# Tuning a minibinder against rubrerythrin

Our target is rubrerythrin from Candidatus Methanofastidiosa, possibly a single domain: MEKDEKVRIIETAIQAEKETLNTYIKSAIKVSNVVGKNMFLKLALDEIKHREILEKALKSQLEGGECIFPEIEKTEVTKIVPDVEKEIEKTSHLGQDDLAALMLAQKVEKNGIEYYKQCMKNSWDEEAKKMFSYLVKMEEEHYALIQTQIDYIEGTGYWLGIREFTLDD

We start from this 77-residue minibinder: MPLSPSERERERELRRVLRLAKRIFVALALPLVYAFEAEQAAAGISEPSEEAYDRLADRFDEVWDALMRGYDAFKRQ

The binder's two helices lie across a hydrophobic patch formed by the target's Ile25, Ile29, Leu41, Leu45 and Ile48. Lysines border the patch, and a loop carrying Glu73, Thr75 and Glu76 sits to one side. Every structure and binding outcome here is a computer prediction, not a measurement.

## 1. Tyr34→Ala/Asp54→Leu

The binder's Tyr34 rests against target Lys37, while Asp54 hydrogen-bonds to target Asn22. This design comes out far behind the start in the prediction. Alanine loses the contact and leucine only grazes Asn22, so either substitution could be responsible.

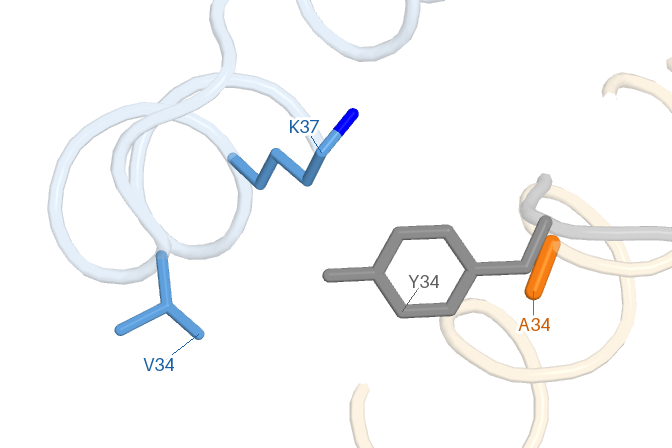
Tyr34→Ala near target Val34 and Lys37, with the old side chain gray, the new one orange and target residues blue. Here and below, any dashes link polar atoms that lie close in one sampled model; the text counts only contacts that most of the models share.

## 2. Leu14→Arg/Leu18→Phe/Phe25→Val

The two leucines touch the target's Thr75 and Glu76, respectively, and Phe25 covers its Leu45 and Ile48. The predicted effect is strongly negative. Arg14 finds no lasting partner, Phe18 just brushes target Lys49, and Val25 keeps only Leu45. Thinner hydrophobic packing is a plausible cause.

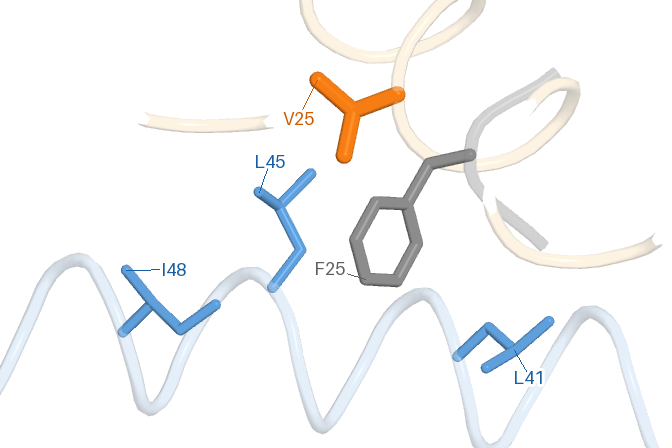
Phe25→Val beside target Leu41, Leu45 and Ile48.

## 3. Ala27→Glu/Leu56→Ile

Ala27 has no regular target contact, and Leu56 lies against target Ile25. The design comes out ahead in the prediction and becomes the current lead.

Glu27 remains unengaged and Ile56 keeps Ile25. The binder's Tyr53 now also reaches target Asn22 and Ile25, and its Tyr71 hydrogen-bonds to target Glu73. The helices may settle more snugly, but we cannot credit either substitution alone.

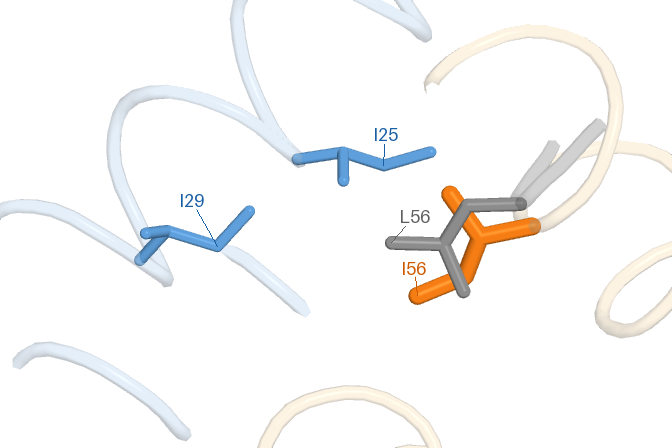
Leu56→Ile near target Ile25 and Ile29.

## 4. Glu50→Met

The binder's Glu50 forms a salt bridge with target Lys26. Here the predicted effect is sharply negative, and no reliable binding arrangement emerges. Methionine is uncharged, so this lone substitution suggests that the acid helps position the binder.

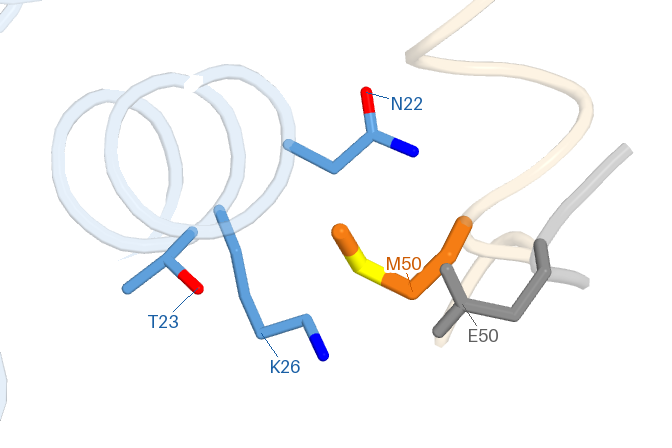
Glu50→Met laid onto the earlier pose, near target Asn22, Thr23 and Lys26.

## 5. Glu50→Arg/Lys75→Tyr

Again we start from Glu50 paired with target Lys26, while the binder's Lys75 skims target Glu73. The design falls far behind in the prediction, with no dependable pose. Arginine would put a positive charge beside a lysine, and losing the acid may be enough, whatever Tyr75 does.

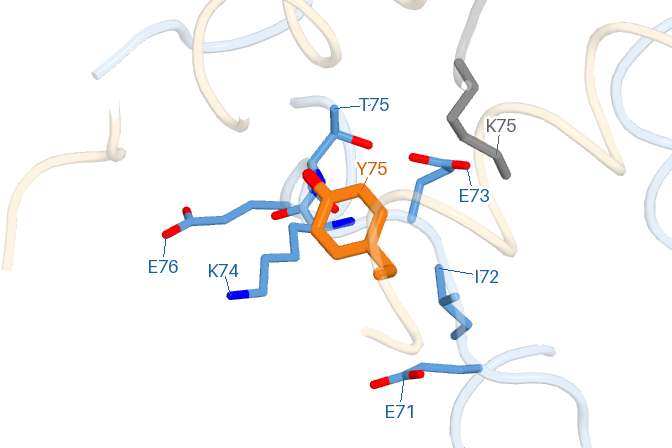
Lys75→Tyr laid onto the earlier pose, beside target residues Glu71 through Glu76.

## 6. Lys22→Glu

The binder's Lys22 leans on target Leu45 and pairs with Glu164, but sits close to the target's positive Lys49. The predicted effect is positive, and this becomes the current lead.

Glu22 keeps Leu45 and forms a salt bridge with Lys49. Turning that repulsion into attraction apparently outweighs giving up Glu164.

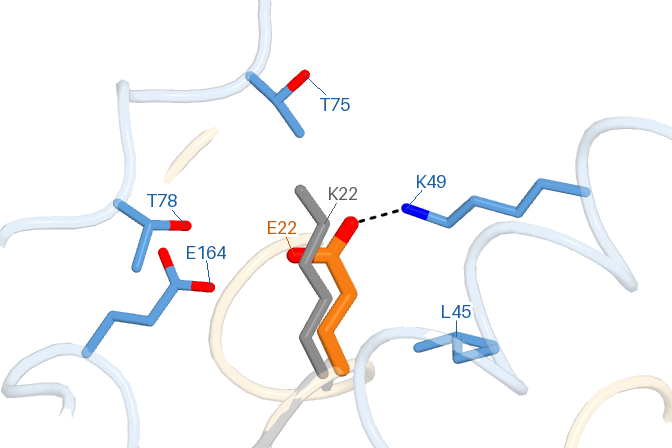
Lys22→Glu among target Leu45, Lys49, Thr75, Thr78 and Glu164.

## 7. Phe25→Trp/Asp65→Gly

Phe25 sits on target Leu45 and Ile48, and Asp65 lies near the target's like-charged Glu52. The prediction is essentially level, so the current lead stays.

Tryptophan adds target Leu41 and glycine removes the charge conflict, but the binder's Val26 loses target Asn38 and Leu41. Gains and losses may cancel.

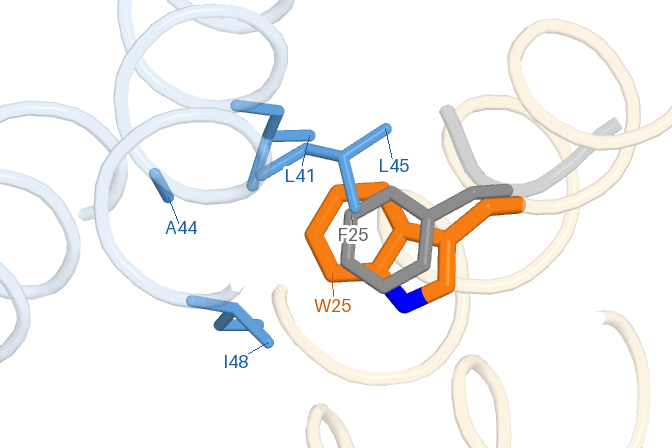
Phe25→Trp beside target Leu41, Ala44, Leu45 and Ile48.

## 8. Glu22→Asp/Ala57→Gly

Glu22 touches target Leu45 and pairs with Lys49, while Ala57 lightly meets target Leu21, Asn22 and Ile25. The predicted effect is neutral, and we keep the current lead.

Aspartate preserves the salt bridge, and glycine still grazes Ile25. Charge seems to matter more than length at position 22.

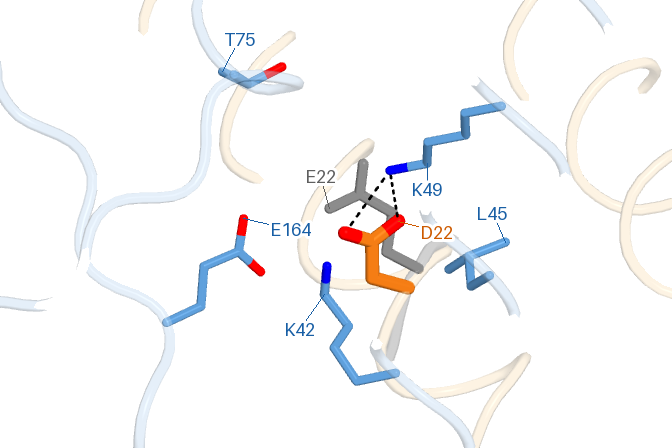
Glu22→Asp among target Lys42, Leu45, Lys49, Thr75 and Glu164.

## 9. Glu37→Tyr/Tyr53→Met/Ala57→Gly

The binder's Glu37 touches target Ile29 and pairs with target Lys37. Tyr53 spans target Ile25, Lys26 and Ile29, and Ala57 makes only light contact. This design comes out behind in the prediction.

The binder adopts a different pose, with Tyr37 on target Val34 and Ile88, and Met53 on Asn33, Val34, Thr91 and His93. Gly57 was tolerated in design 8, so suspicion falls on the other two substitutions.

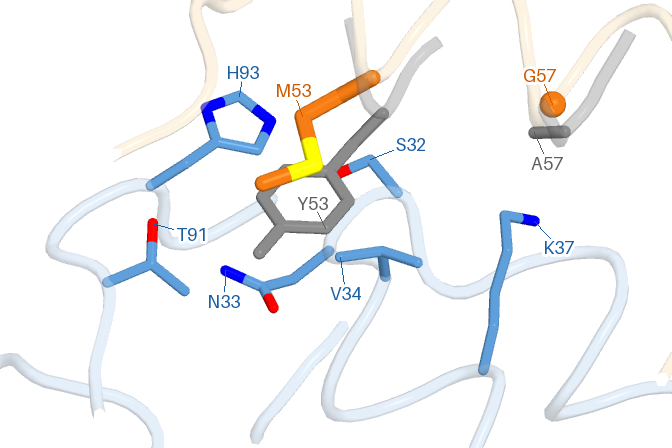
Tyr53→Met/Ala57→Gly with the old binder laid onto the new pose, near target Asn33, Val34, Lys37, Thr91 and His93.

## 10. Val33→Glu/Asp54→Ile/Ala57→Leu

Val33 nestles against target Ile29 and Leu41, Asp54 hydrogen-bonds to target Asn22, and Ala57 brushes the same target helix. The predicted effect is heavily negative, leaving no trustworthy pose. A charge on the hydrophobic patch, a lost hydrogen bond and crowding at position 57 could all contribute.

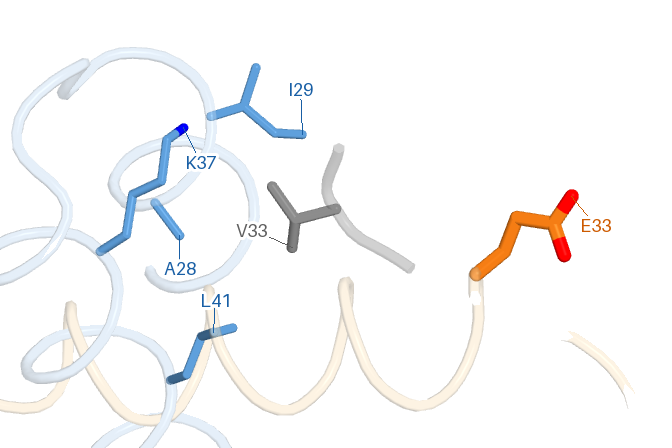
Val33→Glu laid onto the earlier pose, near target Ala28, Ile29, Lys37 and Leu41.

## 11. Arg15→Lys/Arg19→Pro/Phe25→Met

Arg15 grazes target Lys74, Arg19 pairs with target Glu76, and Phe25 covers target Leu45 and Ile48. In the prediction, this design lands far behind.

The pose shifts: Lys15 skims target Glu71, Pro19 meets Val77, and Met25 retains only Leu45. The binder's Val26 and Val33 also lose packing. Proline disrupts helices, making it a likely but unproven culprit.

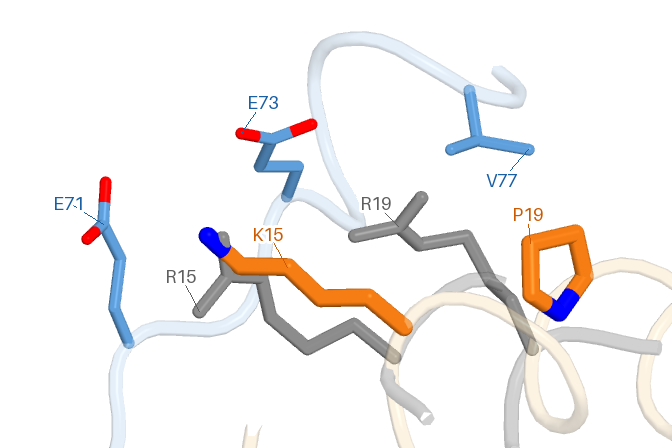
Arg15→Lys/Arg19→Pro with the old binder laid onto the new pose, near target Glu71, Glu73 and Val77.

## 12. Ser6→Gly/Glu11→Arg/Leu18→Tyr

In the current lead, Ser6 and Glu11 have no lasting target contact, and Leu18 just reaches target Glu73. The design comes out ahead in the prediction, and we carry all three substitutions forward.

Gly6 stays unengaged. Arg11 rests on target Thr75 and pairs with Asp168, while Tyr18 lies against target Glu76 and hydrogen-bonds to Lys49. The binder's Arg19 also gains a salt bridge to target Glu164, although its Glu37 loses the one to target Lys37. The new polar contacts probably help together.

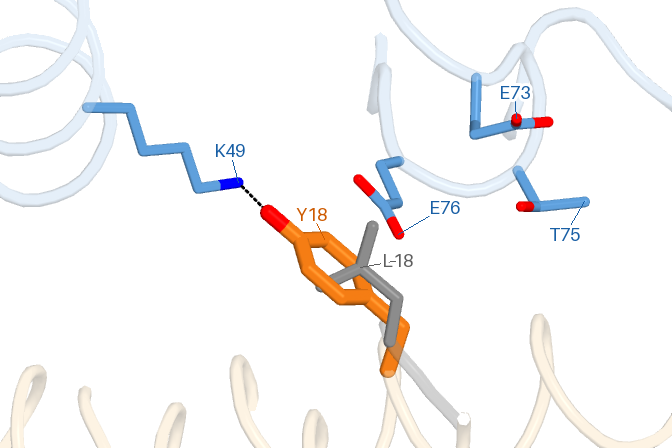
Leu18→Tyr among target Lys49, Glu73, Thr75 and Glu76.

## 13. Arg11→Leu/Asp54→Ser

Arg11 touches target Thr75 and pairs with Asp168, and Asp54 hydrogen-bonds to target Asn22. The predicted effect is negligible, so the current lead stands.

Leucine keeps only Thr75, and serine hardly reaches Asn22. Neither the salt bridge nor the hydrogen bond appears essential here, which tempers our reading of designs 1, 10 and 12.

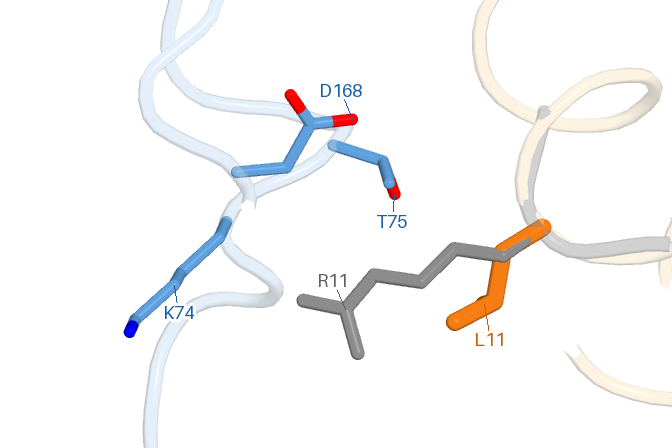
Arg11→Leu near target Lys74, Thr75 and Asp168.

## 14. Leu30→Arg/Tyr34→Lys/Ala57→Asp

Leu30 contacts target Lys37 and Leu41, Tyr34 rests on that same lysine, and Ala57 touches target Leu21. The predicted effect is negative.

Arg30 keeps Leu41 and hydrogen-bonds to target Asn38, but Lys34 loses contact and Asp57 puts a charge against Leu21. The binder's Arg11 also lets go of the target. Charges may suit these packing positions poorly.

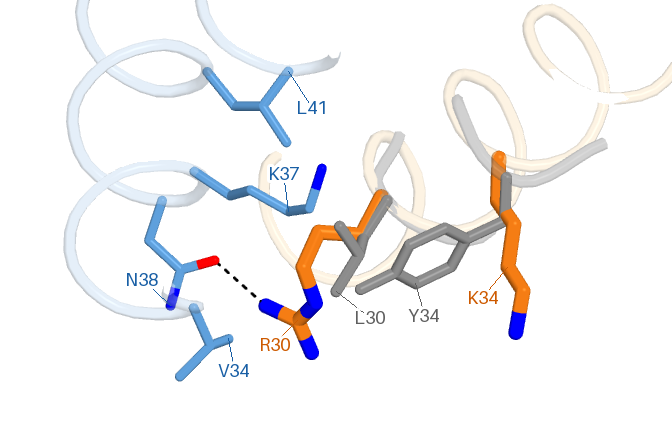
Leu30→Arg/Tyr34→Lys near target Val34, Lys37, Asn38 and Leu41.

## 15. Glu37→Lys

The binder's Glu37 now simply leans on target Ile29. The prediction shows little change, and the current lead remains. Lysine only brushes Ile29, and with the salt bridge to target Lys37 already gone, charge here seems to matter little.

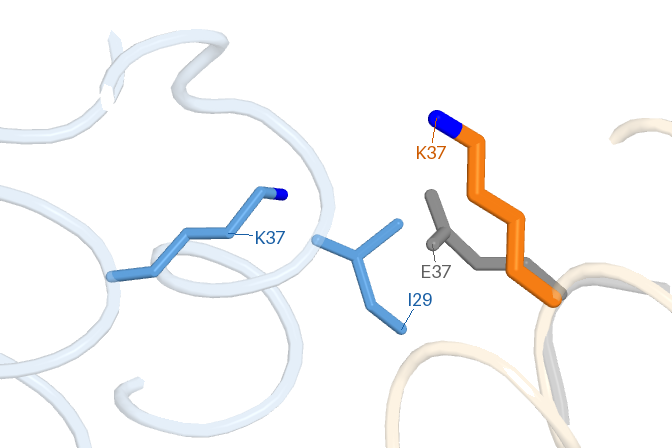
Glu37→Lys near target Ile29 and Lys37.

## What this target wants

The best design overall is design 12: MPLSPGERERRRELRRVYRLAERIFVELALPLVYAFEAEQAAAGISEPSEEAYDRIADRFDEVWDALMRGYDAFKRQ

It carries Ser6→Gly/Glu11→Arg/Leu18→Tyr/Lys22→Glu/Ala27→Glu/Leu56→Ile and comes out far ahead of the start in the prediction, with a confidently modelled interface.

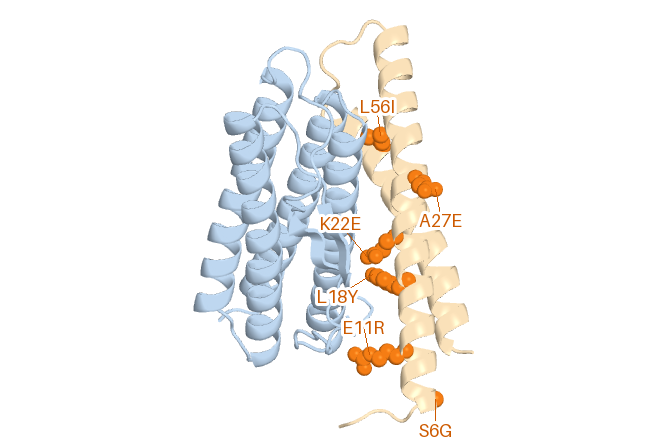
The final complex, with the target pale blue, the binder pale orange and side chains that differ from the start as orange spheres.

The predictions favor a hydrophobic center. Binder positions 25, 26, 29, 30, 33, 56, 60 and 64 cover the target's patch, with a large aromatic preferred at 25. Tyrosines at 34 and 53 look worth keeping, as does a small residue at 57, though these were tested only in combination.

Around the rim, the clearest evidence favors acids facing target lysines: binder position 22 opposite Lys49, and position 50 opposite Lys26. Glu50 is not among the final design's steady contacts, so its exact role remains uncertain. Tyr18 offers Lys49 a hydrogen bond, and the binder's arginines at 11, 15 and 19 complement the target's acidic tail, although position 11 also tolerates leucine.

The predictions argue against a positive charge at 22 or removing the acid at 50. More tentatively, they discourage charges on the hydrophobic patch, a smaller side chain at 25 and proline within the first helix.